Biochemist: The target is the ribosomal silencing factor RsfS from Eubacteriales: MSDNSNAMVKNIYRTLDDKKAEDITVIDIRDISIIADFFVIAHGNSESHIKSLVEYIEENMEKEDYYLKQKEGNSSGKWMLLDYNNVIVHIFGKEERLFYDLERVWKDGKEIDIDQI

The starting minibinder is: GRKEFLEVARLFLERIAPGLTEKVKKNFEERLDFLEEQIEKGNDEKFDFYISLADYEFEKYLARNQ

In silico complex, binder last:
Amino acid sequence: MSDNSNAMVKNIYRTLDDKKAEDITVIDIRDISIIADFFVIAHGNSESHIKSLVEYIEENMEKEDYYLKQKEGNSSGKWMLLDYNNVIVHIFGKEERLFYDLERVWKDGKEIDIDQI
Amino acid sequence: GRKEFLEVARLFLERIAPGLTEKVKKNFEERLDFLEEQIEKGNDEKFDFYISLADYEFEKYLARNQ
């Protein structure tokens, strides 16, 4: 298990929690995916809030010398994907999170208690 | 089109399958089956979202395996 992946997840989680993201969920996908170790999923309450969450994640990760590999998003600004190599972050609007239901598609992953990593 | 994307995606899975665990292969197959279901149901917006994720994942896999 990579110490960098755990450290990245913790940094991202703390940032999201501090900035009031909702329903922050960490899923260990190592057993069912070849593209990453963890998903971090949360939602914000507006396009502006989502944008702010993304900016704070980038800032706090760069302080620890973790750099974004890729950023994706939709035109509405209500879904953002941040690729930190083995950790992938999805930030949704609440309605978009429920509609796309990414967690159902990845239901065979292992939801992680952040205090135990 | 959409059906052609799925055909390419299934051929890709077939090519990489020998290097995959059964859990990874099953997850990949279930995601492709889900996409096919969205075509049948006419759920264009949900399909387009998952296609953009699939494109991203495909590109990421290729980048890692160069």
């Amino acid at each position: 298990m990579s110490d960098n992946s755990n450290a990245m997840v913790k940094n991202i989680y703390r940032t999201l929690d501090d900035k009031k993201a909702e329903d922050i969920t960490v899923i260990d996908i190592r057993d069912i995916s070849i593209i990453a170790d963890f998903f971090v999923i949360a939602h914000g309450n507006s396009e502006s809030h989502i944008k702010s969450l993304v900016e704070y994640i980038e800032e706090n990760m760069e302080k620890e010398d973790y750099y974004l590999k890729q950023k994706e998003g939709n035109s509405s600004g209500k879904w953002m994907l941040l690729d930190y190599n083995n950790v992938i972050v999805h930030i949704f609007g609440k309605e978009e999170r429920l509609f796309y239901d990414l967690e159902r598609v990845w239901k065979d992953g292992k939801e992680i208690d952040i205090d135990q990593i | 089109g959409r059906k052609e994307f799925l055909e390419v995606a299934r051929l890709f899975l077939e090519r990489i399958a020998p290097g995959l665990t059964e859990k990874v292969k099953k997850n990949f197959e279930e995601r492709l089956d889900f996409l096919e279901e969205q075509i049948e149901k006419g759920n264009d917006e949900k399909f387009d979202f998952y296609i953009s994720l699939a494109d991203y994942e495909f590109e990421k896999y290729l980048a890692r395996n160069q």

Where does it sit?

Structural biologist: The binder's second helix lies along the target's D31–I35 loop and its V105 and W106. The third helix runs from the target's F99 and Y100, across strands bearing W79, L81 and D83, to N85 and N86. Every structure here is predicted, and every effect on binding is a computed judgement of that structure, not a measurement.

Biochemist: The first trial is R64->K, in the binder's third helix.

Structural biologist: R64 packs on target I35 and hydrogen-bonds to N85, N86 and the I34–I35 backbone. The modelled interaction hardly changes, so the start remains the incumbent. Lysine only grazes the site, though binder F28 gains contact with target I34, which may compensate.

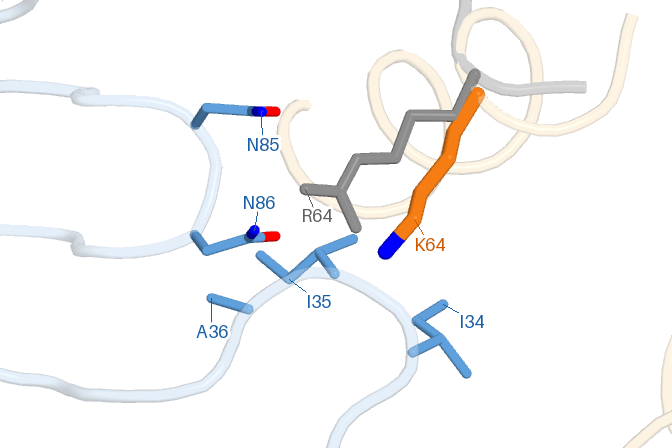
R64->K beside target I34, I35, N85 and N86, with the old side chain gray, the new one orange and target residues blue. In every panel, a dashed line is a polar contact in that particular model; the text counts only contacts that most of the models share.

Biochemist: What about E57->F, in the same helix?

Structural biologist: E57 rests against target I35. The variant is expected to be a much weaker binder, with no reliable placement on the target. The ring may be too bulky here.

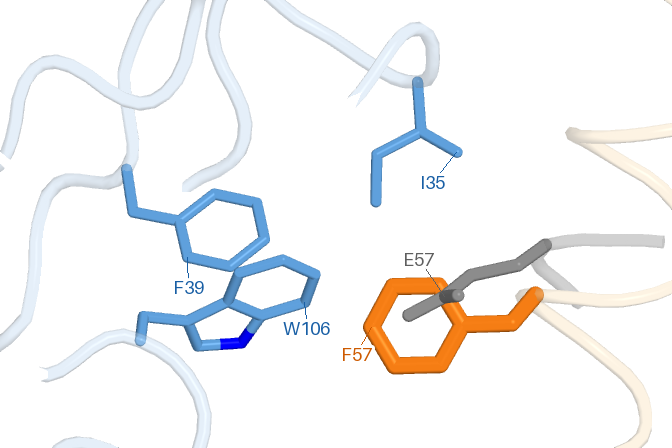
E57->F with target I35, F39 and W106.

Biochemist: And V24->I, in the second helix?

Structural biologist: V24 nestles against target I32, S33 and I34. Predicted binding stays level, and the incumbent stands. Isoleucine touches the same residues, so its extra carbon apparently adds little.

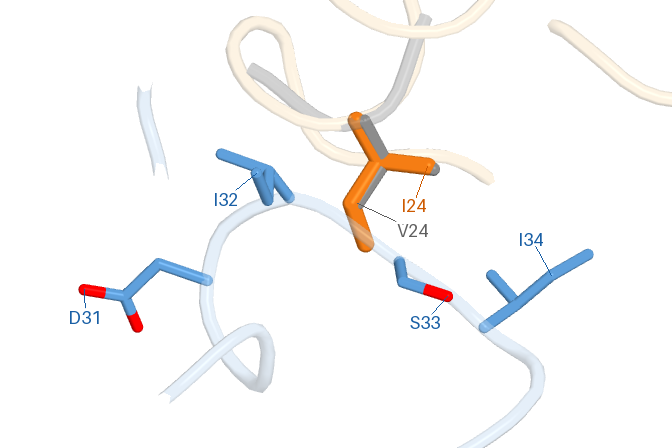
V24->I against the target loop from D31 to I34.

Biochemist: A turn further along, N27->Q?

Structural biologist: N27 lies against target I32 and W106. The modelled interaction gets stronger, making this the incumbent. Glutamine keeps that packing and hydrogen-bonds to the backbone of target V105, probably thanks to its longer reach. Binder R64 loses its bond to target I34.

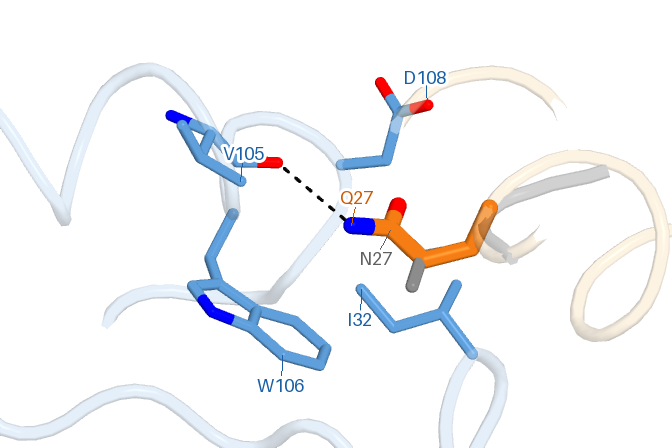
N27->Q among target I32, V105, W106 and D108.

Biochemist: What does Y50->F do in the third helix?

Structural biologist: Y50 packs on target Y100, L102 and V105 and hydrogen-bonds to the Y100 and D101 backbone. This is expected to be a weaker binder. The ring still packs, but the hydroxyl's bonds are gone, and binder L20 and V24 lose contacts with the target loop. Either loss could matter in this setting.

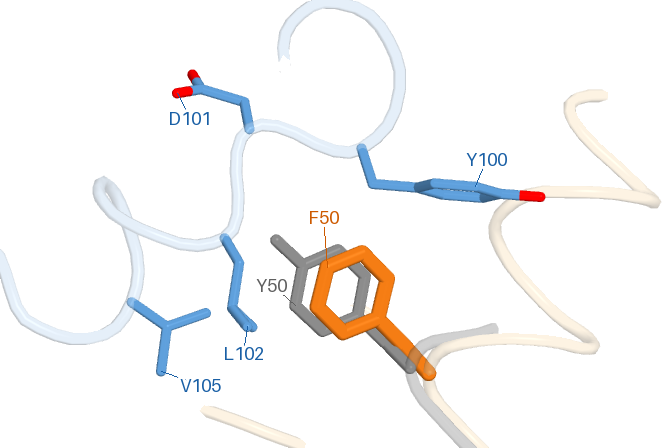
Y50->F beside target Y100, D101, L102 and V105.

Biochemist: Further down that helix, K60->F?

Structural biologist: K60 forms a salt bridge with target D83, bonds to the N85 backbone and leans on I35. The modelled interaction gets far weaker, and no trustworthy pose emerges. Phenylalanine can supply neither the charge nor the hydrogen bond, a likely cause.

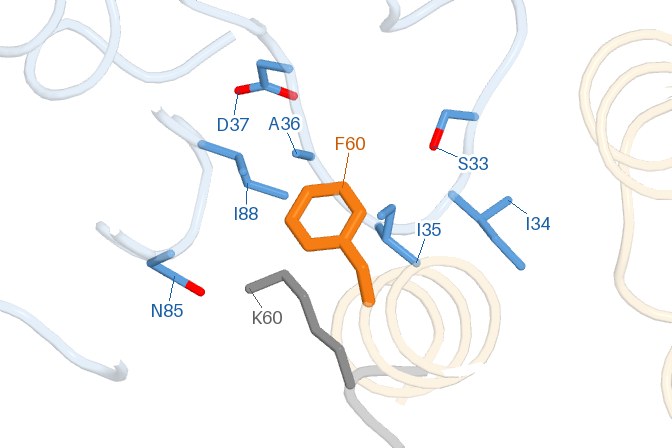
K60->F laid onto the earlier design's pose, near target I35, N85 and I88.

Biochemist: And K60->R?

Structural biologist: That replaces the same lysine, with its links to target D83, N85 and I35. Again we expect a much weaker binder, without a dependable pose. Charge alone seems insufficient: the spot may need lysine's slim shape and compact tip.

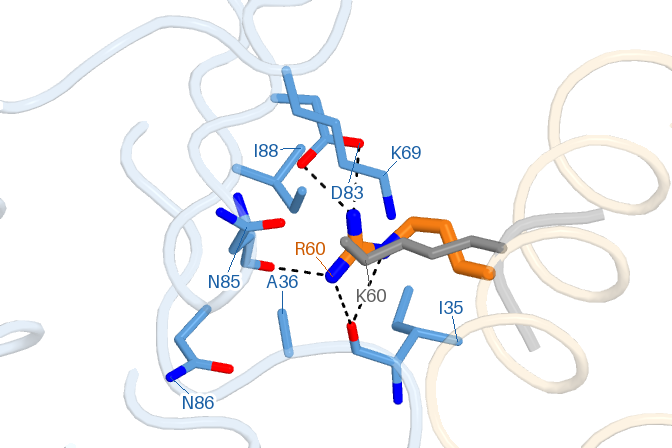
K60->R near target I35, D83, N85 and N86.

Biochemist: How about R64->H?

Structural biologist: Here R64 packs on target I35 and bonds to its backbone, N85 and N86. The modelled interaction weakens. Histidine merely brushes I34, probably too short to reach arginine's partners.

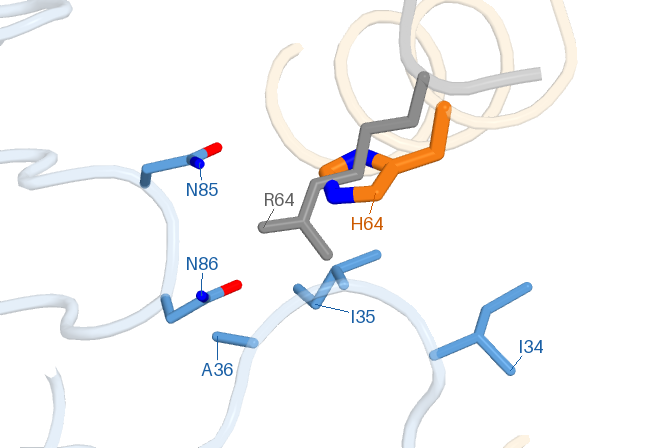
R64->H with target I34, I35, N85 and N86.

Biochemist: Next comes R31->E + Y50->F + Y61->F.

Structural biologist: Binder R31, in the second helix, skims target V105 and W106. Y50 has its packing and backbone bonds around target Y100, and Y61, in the third helix, touches target I34. The combination is expected to be a stronger binder and becomes the incumbent. E31 packs on W106, both phenylalanines keep the tyrosines' packing, and R64 regains its bond to the I34 backbone. No single mutation can take the credit. Y50->F was unfavorable alone, so either the others outweigh it or its effect depends on them.

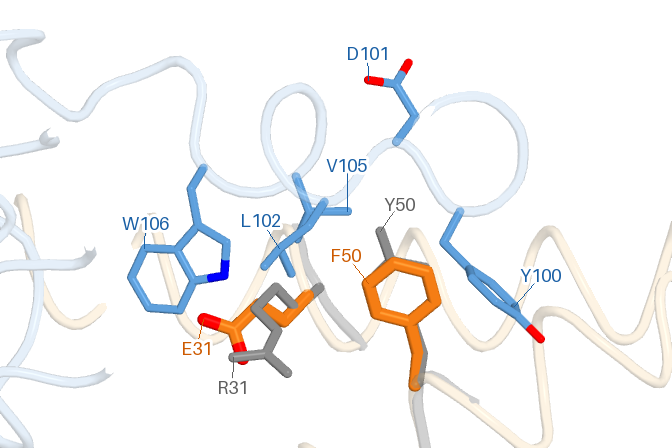
Y50->F and R31->E with target Y100, L102, V105 and W106.

Biochemist: What does R64->K do on this background?

Structural biologist: R64 again packs on target I35 and bonds to N85, N86 and the I34–I35 backbone. This time the modelled interaction gets much weaker. Lysine holds I35 and N86 but drops the bonds to I34 and N85. It shed even more in the first trial without penalty, so contacts alone don't explain the difference.

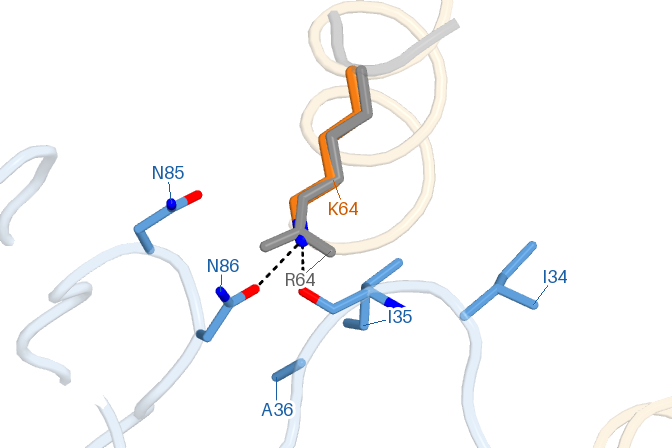
R64->K beside target I34, I35, N85 and N86.

Biochemist: Then V24->A + Q27->I + Y56->R?

Structural biologist: V24 sits on the target's I32–I34 loop, and Q27 packs on I32 and W106 and bonds to the V105 backbone. Y56, in the third helix, covers target Q70, L81, D83 and I88 and bonds to D83. A far weaker binder is expected, with no convincing pose. Reduced packing, a lost hydrogen bond or the missing ring could each contribute.

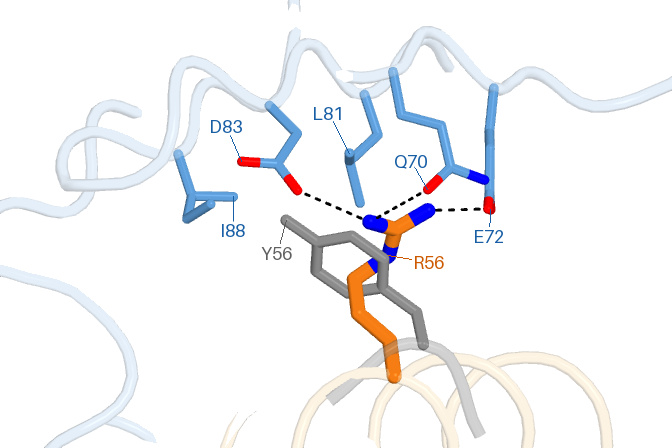
Y56->R near target Q70, L81, D83 and I88.

Biochemist: What about Q27->Y?

Structural biologist: It replaces the glutamine that touches target I32 and W106 and bonds to V105. The modelled interaction gets much weaker. Tyrosine packs on target I34 and W106 but misses that bond. Binder V24 also loses I32 and S33, and binder K26 loses a salt bridge to target D108, suggesting that the ring displaces the helix.

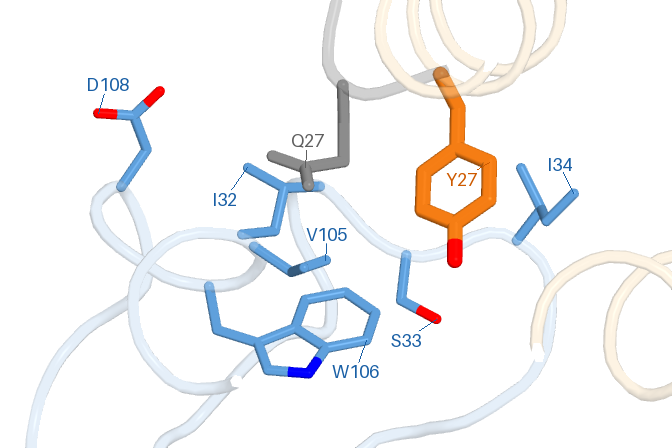
Q27->Y among target I32, I34, V105 and W106.

Biochemist: And E31->V + F49->K + Y56->V?

Structural biologist: E31 touches target W106. F49, in the third helix, sits among target W79, F92 and Y100, while Y56 covers the strands around L81 and D83. This is expected to be a far weaker binder, and its placement is uncertain. Removing rings and putting a charge in an aromatic cluster plausibly hurts, but the mutations cannot be separated.

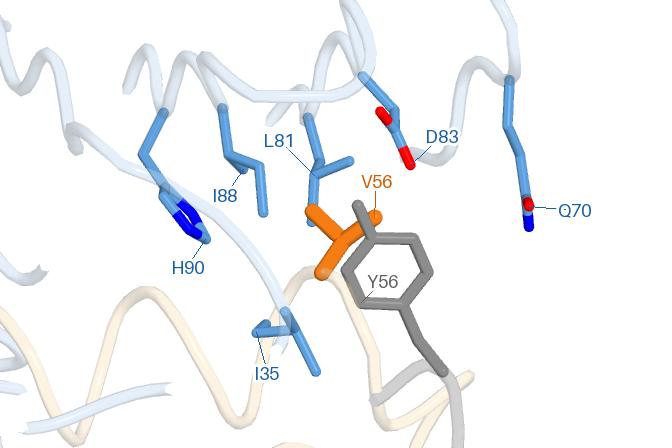
Y56->V laid onto the earlier design's pose, near target Q70, L81, D83 and I88.

Biochemist: What happens with I51->M?

Structural biologist: I51, in the third helix, has no consistent contact with the target. The modelled interaction gets stronger, and this becomes the incumbent. Methionine makes no lasting contact either, and binder F34 loses its contact with target R104. The interface doesn't explain the gain; packing within the binder might.

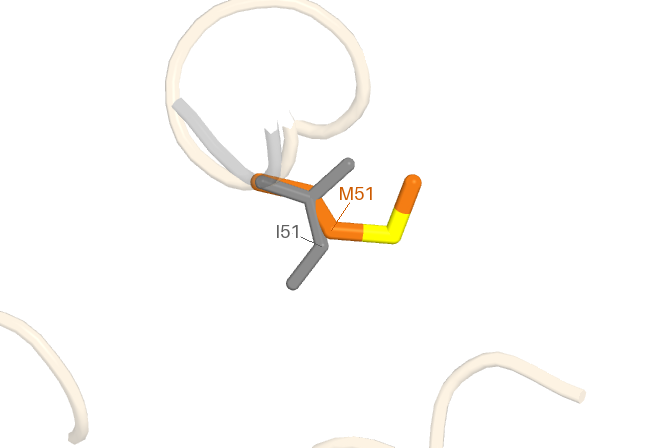
I51->M, with no target residue close enough to be drawn.

Biochemist: And Y56->F?

Structural biologist: Y56 packs on target Q70, L81, D83 and I88, with its hydroxyl bonded to D83. Expected binding is essentially unchanged, so the incumbent stays. Phenylalanine keeps the packing without the bond, and binder E57 now touches target W106. The hydroxyl seems dispensable.

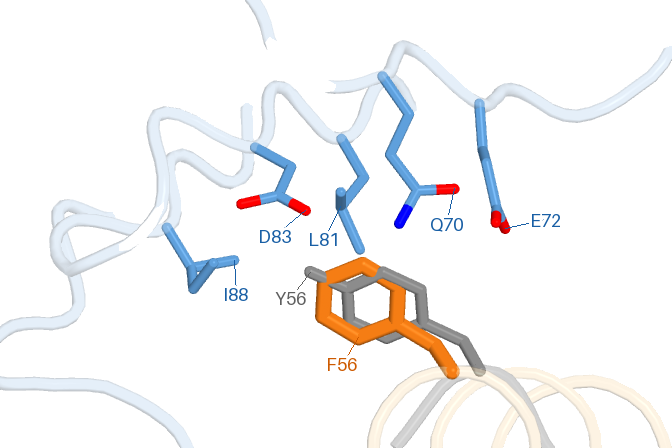
Y56->F over target Q70, L81, D83 and I88.

Biochemist: What about Q27->H?

Structural biologist: Q27 still packs on target I32 and W106 and bonds to the V105 backbone. The variant is expected to be a weaker binder. Histidine touches all of them but lacks the bond, while the binder's K26 loses target D108 and its E31 loses W106. Glutamine's flexible amide probably fits better than a ring.

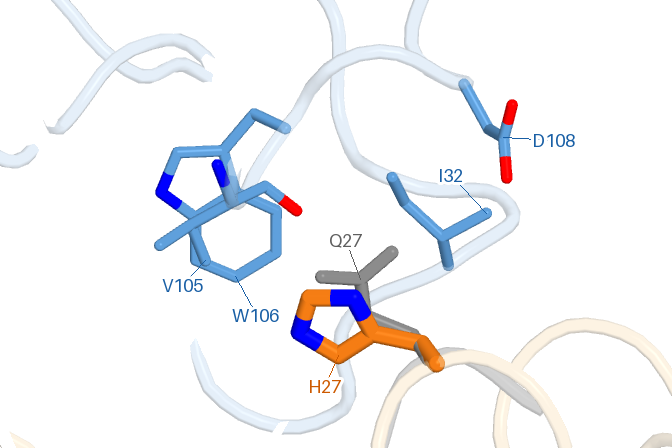
Q27->H among target I32, V105, W106 and D108.

Biochemist: Which design comes out best?

Structural biologist: The one carrying N27->Q + R31->E + Y50->F + I51->M + Y61->F: GRKEFLEVARLFLERIAPGLTEKVKKQFEEELDFLEEQIEKGNDEKFDFFMSLADYEFEKFLARNQ

It is expected to be a much stronger binder than the start, and its interface is predicted with confidence.

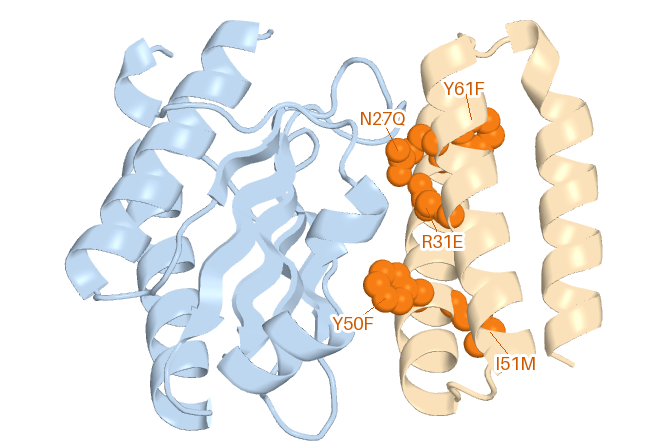
The final complex, with the target pale blue, the binder pale orange and side chains that differ from the start as orange spheres.

Biochemist: So what does this target want from a binder?

Structural biologist: The predictions favor hydrophobic packing bordered by precisely fitted polar side chains. Binder F49 and F50 cover the patch around target Y100, though phenylalanine at 50 helps, if at all, only in combination. Position 56 takes either tyrosine or phenylalanine over target L81 and I88. Valine or isoleucine at 24, with L20, F28 and F61, meets target I34.

Among the polar positions, the models prefer glutamine at 27 to reach the target's V105 backbone, lysine at 60 for D83, and arginine at 64 for the loops around I35 and N85. Methionine at 51 is favored despite lying off the interface.

They disfavor rings at 27, 57, 60 and 64, and warn against assuming that lysine and arginine are interchangeable. Removing the aromatic side chains at 49 and 56 also looks risky, although that evidence comes only from combined mutations.